Student: The target is the Dr hemagglutinin structural subunit from Escherichia coli.

Target sequence: GFTPSGTTGTTKLTVTEECQVRVGDLTVAKTRGQLTDAAPIGPVTVQALGCDARQVALKADTDNFEQGKFFLISDNNRDKLYVNIRPTDNSAWTTDNGVFYKNDVGSWGGIIGIYVDGQQTNTPPGNYTLTLTGGYWAK

Starting minibinder: MARERSKQEVYEGKETLLDVRIAKSVFKWLKDHGYLKEYEGQKKFKEAEELFDFQGEKLKEFDKAMKNGDTEKINEVLDEAYKEIEKFKKLLQ

In silico complex, binder last:
Amino acid sequence: GFTPSGTTGTTKLTVTEECQVRVGDLTVAKTRGQLTDAAPIGPVTVQALGCDARQVALKADTDNFEQGKFFLISDNNRDKLYVNIRPTDNSAWTTDNGVFYKNDVGSWGGIIGIYVDGQQTNTPPGNYTLTLTGGYWAK
Amino acid sequence: MARERSKQEVYEGKETLLDVRIAKSVFKWLKDHGYLKEYEGQKKFKEAEELFDFQGEKLKEFDKAMKNGDTEKINEVLDEAYKEIEKFKKLLQ
């Protein structure tokens, strides 16, 4: 029979999804007067690898989307800066309730352009944040 | 005949082509919004545009070859893409 006379070893395997979507950080500064309608804020980089069979998608955090509108939120959660968010080749994407997804499957590289939505030159000074999470769209 | 590549090397090639496409996207965004006006007459600016166009075509060819399972074409496209990247890097020195 088996008589133990040693130590125990453990094997761990982490299994991950093949489609990996990386969303770049962006830090920019604007004065209040620059926050005019359609003013560019900046480009967010996106790289999606291993997504040949997946529709690449980005989701705004629930704190950055409400009632059909996207916004950056101030650190004290009191003030919003409303924005439009447009991927490169925007016509090849669909927006659905805080999510942007590619119409076709495939790996992808490009940017998400962020633009002021409406005249907002009275925005209180402060730090405003928008969080986008990469993934894929499952219908 | 193009250089034979492992599965990992093909994956890295795709990553490289996508990195260049991301760089093109940033470059075009900056250009479209007026951030690059002072550079638009420079030789390196035009050479960057030419590289981005070339690599964009290579990415399309790569994707088609992958869909068709054409390993020989995949290797040819990556050879051409890397050659142009190296040529561009030398021009920046």

Tutor: All structures and binding effects here are computed, and only experiments could confirm them.

Student: The binder's W29, in helix 1, rests on target P40, G42, P43 and I111 and hydrogen-bonds to Y115. Is W29->F predicted to bind better, worse or equivalently?

Tutor: Equivalently, so the start remains the baseline. Phenylalanine covers the same residues, touching Y115 without a hydrogen bond. This suggests that the aromatic surface matters more than the bond.

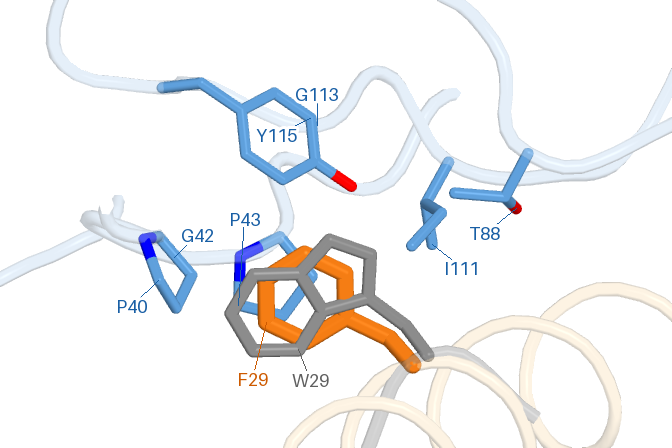
W29->F, with the old side chain gray, the new one orange, and target residues including P40, P43, I111 and Y115 blue. The close-ups each come from a single predicted structure, whose polar contacts are dashed; the text goes by what most predictions agree on, which may be fewer bonds.

Student: Binder K73 and K90, in helix 4, make no lasting target contact. What affinity change is expected for K73->A/K90->E?

Tutor: None to speak of. Neither new side chain engages the target, which may be why the shift in charge matters little.

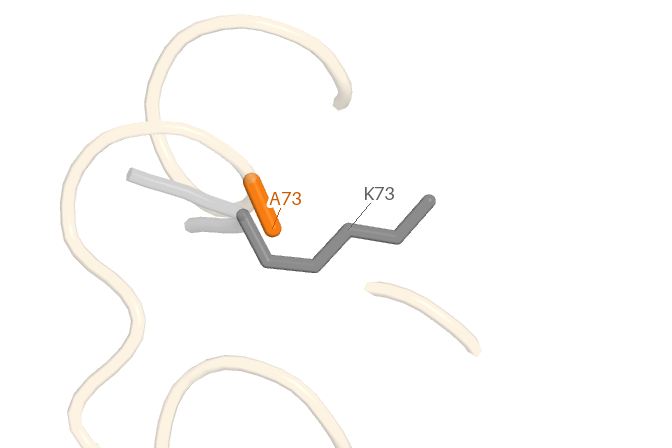
K73->A, with no target residue near enough to draw.

Student: How does W29->F/L30->Y/M66->E change predicted affinity? Of these binder residues, only W29 has steady contacts, around target P43 and I111.

Tutor: It probably raises it, and this variant becomes the baseline. F29 keeps that patch, Y30 reaches target P43, and binder K14 gains a salt bridge to target D52, although E66 brings a like charge near D52. Since W29->F alone is neutral, the added tyrosine packing is a plausible cause, but no variant isolates it.

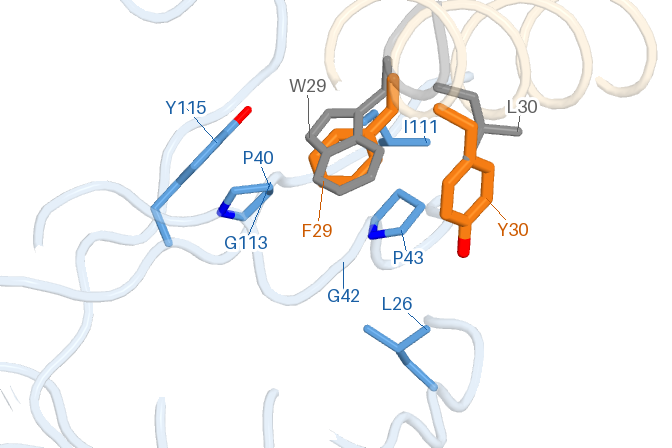
W29->F/L30->Y beside target P40, G42, P43, I111 and Y115.

Student: Binder H33, in helix 1, lies against target P40 and Y115. Is H33->L better, worse or equivalent?

Tutor: Equivalent in the prediction, so H33 stays. Leucine retains P40 and loses Y115, while binder F29 picks up target T88. The histidine ring appears dispensable.

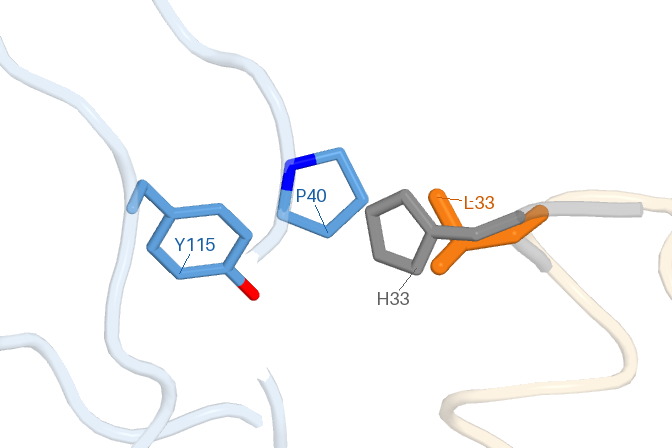
H33->L beside target P40 and Y115.

Student: Binder F29 covers target P40, G42, P43, I111 and Y115. What is the expected affinity change for the reversal F29->W?

Tutor: Essentially none, and F29 stays. Tryptophan restores the hydrogen bond to target Y115 and adds I41, but contacts elsewhere drop away, including binder K14's salt bridge. Either ring seems to suit this largely nonpolar patch.

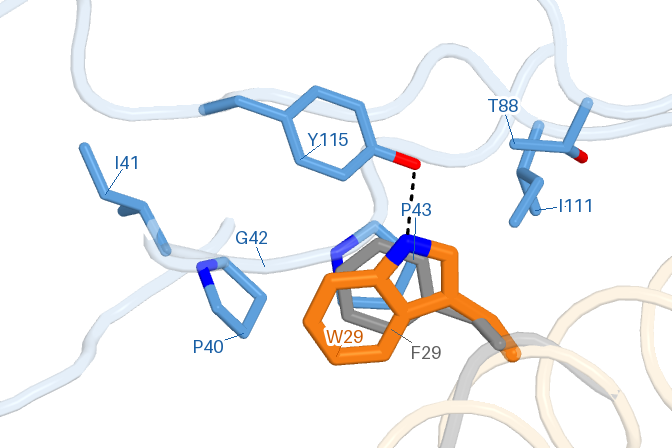
F29->W among target P40, I41, P43, I111 and Y115.

Student: Binder R21 leans on target G109 and hydrogen-bonds to its backbone, while binder M1 and Q55 have no stable contacts. What does M1->N/R21->N/Q55->L do to modelled affinity?

Tutor: It probably leaves it unchanged, so the baseline holds. N21 keeps the backbone bond, and N1 and L55 stay out of the interface. Arginine's length and charge look unnecessary here.

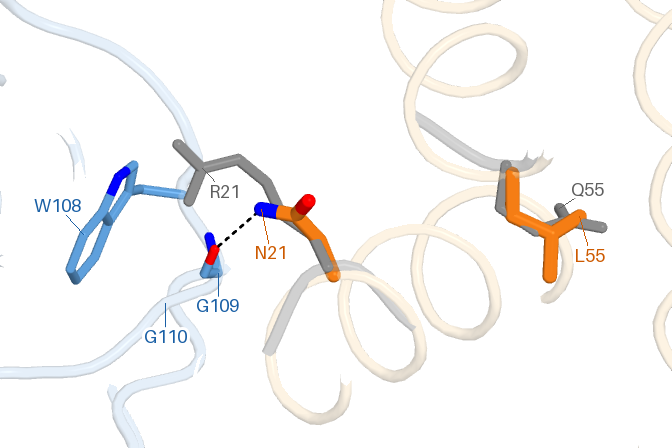
R21->N/Q55->L, with target W108, G109 and G110.

Student: Evaluate R21->Q/D63->Q: better, worse or equivalent? Binder R21 has that bond to target G109, and D63, in helix 3, has no regular target partner.

Tutor: A slightly better binder, by prediction, and the new baseline. Q21 only grazes target G109, and Q63 just brushes target S107. With a hydrogen bond lost, the contacts do not explain the gain, and neither replacement can be credited alone.

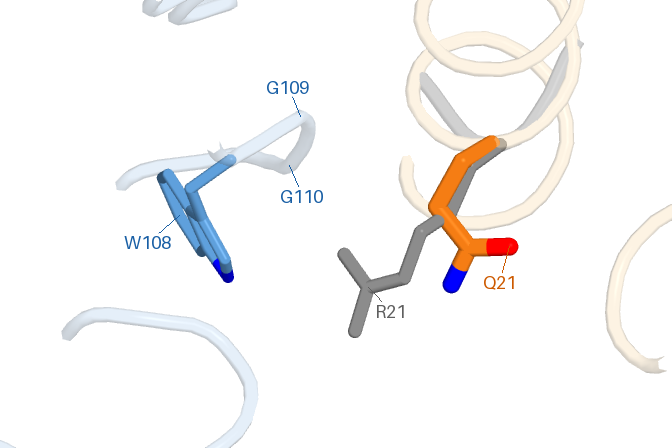
R21->Q beside target W108, G109 and G110.

Student: Given those faint contacts from the binder's two glutamines, what affinity change is expected for Q21->N/Q63->E?

Tutor: Nothing appreciable, so both glutamines stay. N21 hydrogen-bonds to the target's G109 backbone, and E63 makes no lasting contact. Again, that bond seems to count for little.

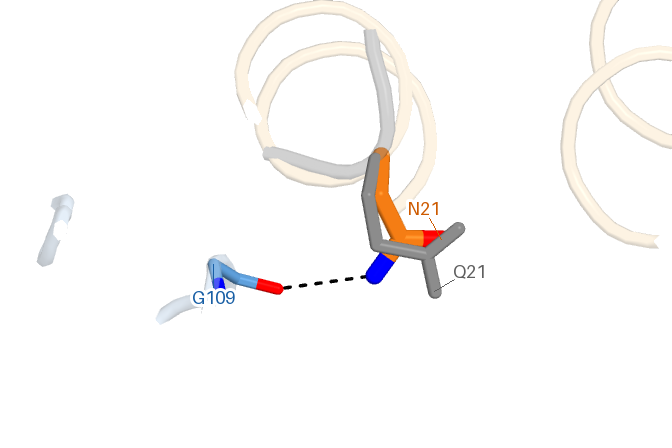
Q21->N beside target G109.

Student: Binder L51, in helix 3, has no steady contact with the target. How does L51->F change computed affinity?

Tutor: It probably raises it, and F51 joins the baseline. Phenylalanine does not engage the target either, so the contacts offer no explanation. It might improve packing within the binder, but that is conjecture.

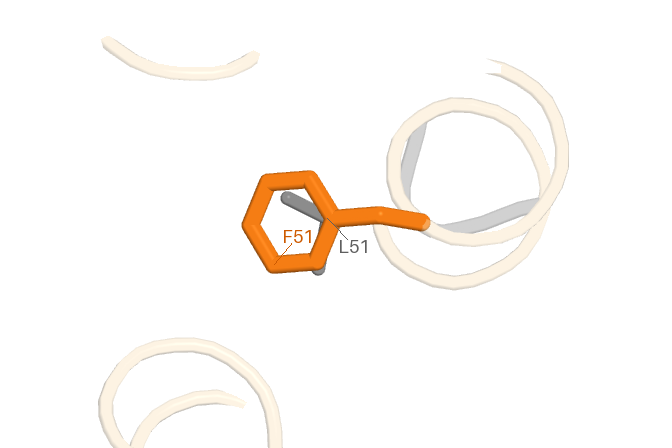
L51->F, with no target residue close enough to show.

Student: Binder F29 sits on the patch around target P43, and Q63 skims target S107. Is F29->W/Q63->L better, worse or equivalent?

Tutor: It is predicted to be equivalent and is not carried forward. W29 regains its bond to target Y115, while L63 has no steady partner. Once more, tryptophan shows no clear advantage.

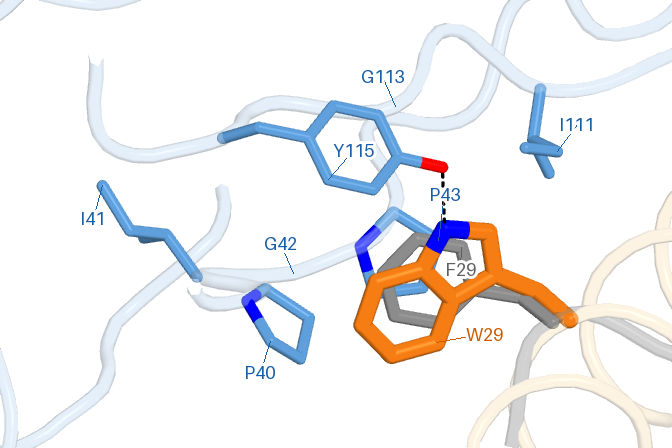
F29->W with target P40, G42, P43, I111 and Y115.

Student: Binder V26, in helix 1, lightly touches target P43, T45 and I111. What is the expected affinity change for V26->F?

Tutor: A large decrease, so V26 stays. No reliable bound arrangement emerges, leaving no new contacts to read. Valine probably occupies a tight space where a ring would push the helix off the target's strands. Light contact need not mean spare room.

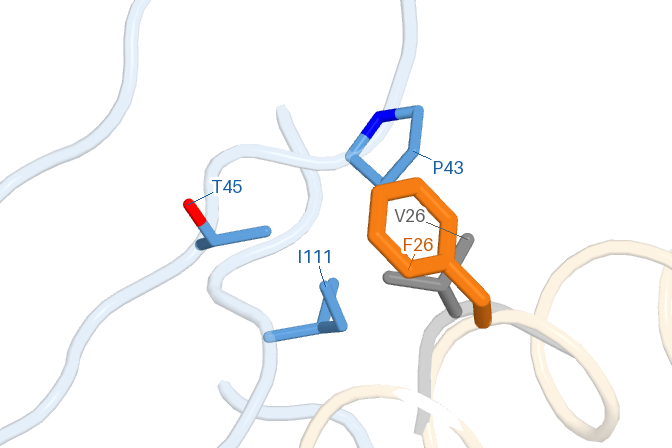
V26->F beside target P43, T45 and I111.

Student: Binder I22 lies across target T45, V46, Q47, G109 and G110, and binder Y30 meets target P43. How does I22->Y/Y30->V affect predicted affinity?

Tutor: It probably lowers it sharply, and the baseline stands. The binder cannot be placed with confidence. Tyrosine may crowd the strands, or valine may fall short of P43, but this variant cannot separate the two.

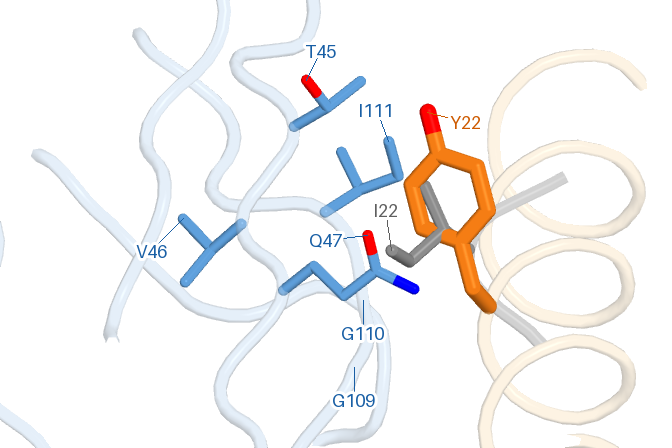
I22->Y with target T45, V46, Q47, G109 and G110.

Student: Binder E15 forms a salt bridge with target R22 and touches L49. Binder Y30 meets target P43, and H33 meets P40 and Y115. Is E15->V/Y30->W/H33->M better, worse or equivalent?

Tutor: Far worse in the prediction, with no dependable pose, so it is dropped. Valine cannot keep the salt bridge, and tryptophan may be too large at position 30. Position 33 tolerates leucine, making methionine a weaker suspect, though the cause remains unresolved.

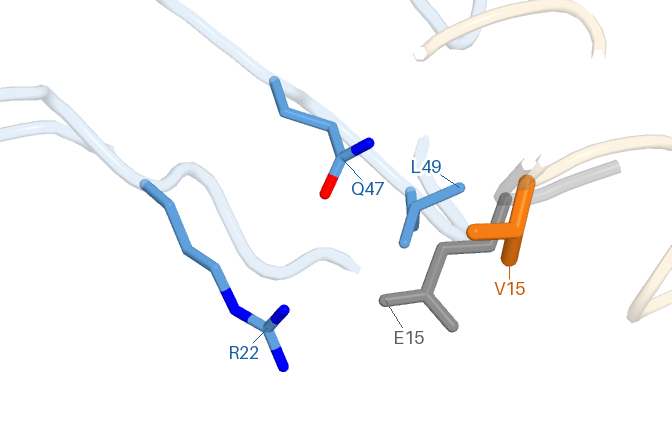
E15->V beside target R22, Q47 and L49.

Student: What affinity change is expected for I22->Y alone, replacing the binder isoleucine that spans the target strands at Q47 and G109?

Tutor: A large decrease, again without a trustworthy pose, so I22 stays. This replacement is enough to do the damage even with Y30 intact. The target's glycines probably let the helix approach closely, leaving room for isoleucine but not for a long aromatic side chain.

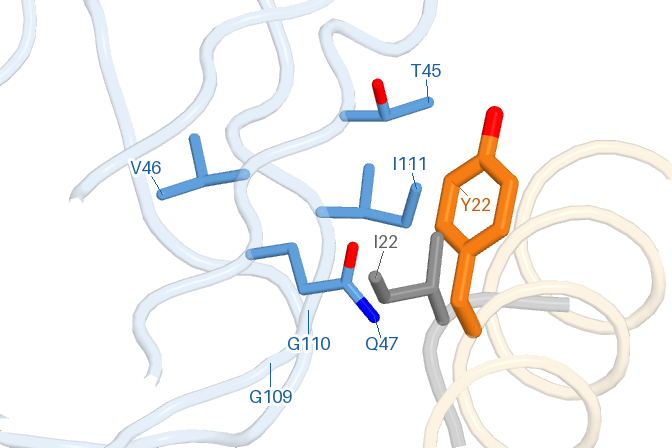
I22->Y beside target T45, Q47, G109, G110 and I111.

Student: Binder L18, in helix 1, nestles against target L49 and W108. How does L18->M change modelled affinity?

Tutor: It probably leaves it where it is, and L18 stays. Methionine keeps both partners and adds target S107 and G109, while binder Y11 loses target L49 and binder I22 loses target G110. Either flexible, nonpolar side chain seems adequate.

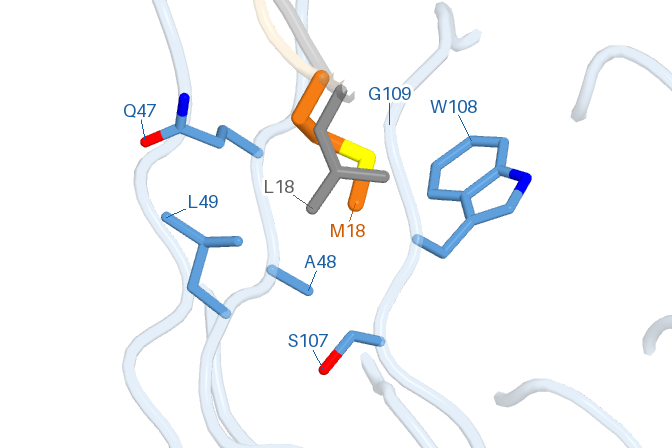
L18->M among target L49, S107, W108 and G109.

Student: Evaluate L18->Q/F29->E: better, worse or equivalent? Binder L18 rests on target L49 and W108, and F29 on the patch around target P40 and I111.

Tutor: A much worse binder, by prediction, with no convincing pose, so it is set aside. Polar or charged groups probably fit these nonpolar patches poorly, because burying them costs their interactions with water. Each replacement's share is unknown.

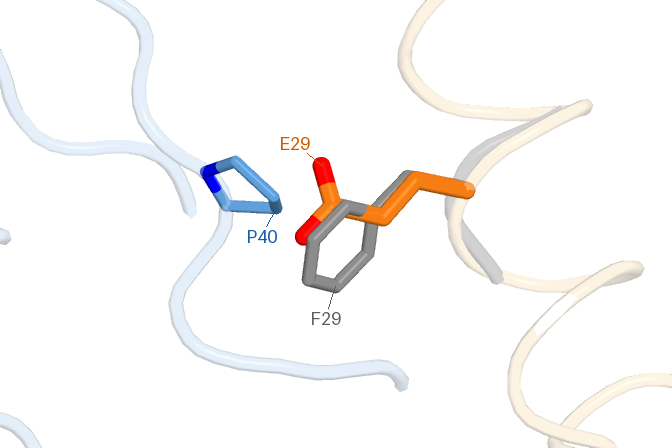
F29->E near target P40, with the old binder laid onto the new pose.

Student: Which design comes out best overall?

Tutor: The one carrying R21->Q/W29->F/L30->Y/L51->F/D63->Q/M66->E, which is predicted to bind far better than the start.

Its sequence: MARERSKQEVYEGKETLLDVQIAKSVFKFYKDHGYLKEYEGQKKFKEAEEFFDFQGEKLKEFQKAEKNGDTEKINEVLDEAYKEIEKFKKLLQ

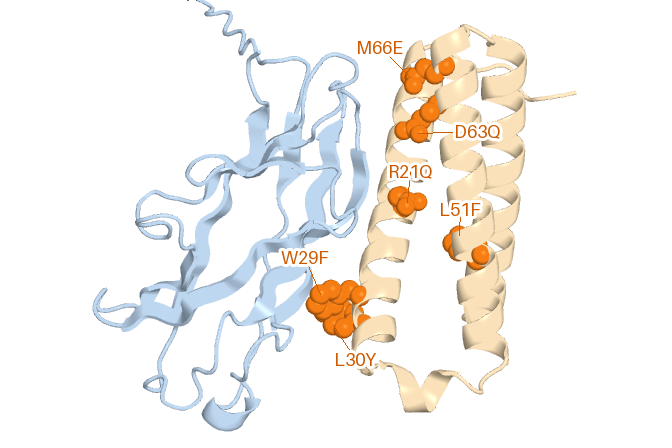
The whole final complex, with the target pale blue, the binder pale orange and side chains that differ from the start as orange spheres.

Student: What does this target want from a binder?

Tutor: The predictions favor a helix lying closely along the target's strands. On the binder, that means leucine or methionine at 18 against target L49 and W108, compact I22 and V26 in the middle, and phenylalanine or tryptophan at 29 over target P40, P43 and I111. Binder Y30 extends that packing and belongs to a favored combination, while F51 helps without direct contact. Positions 21 and 33 tolerate some variation.

Around this core, the best model pairs binder K14 with target D52, E15 with target R22, D19 with target Q47 and Y35 with target K30, though none is tested alone. The predictions argue against large rings at 22 or 26 and, less certainly because those replacements come in combinations, against making 18 and 29 polar or giving up the charge at 15.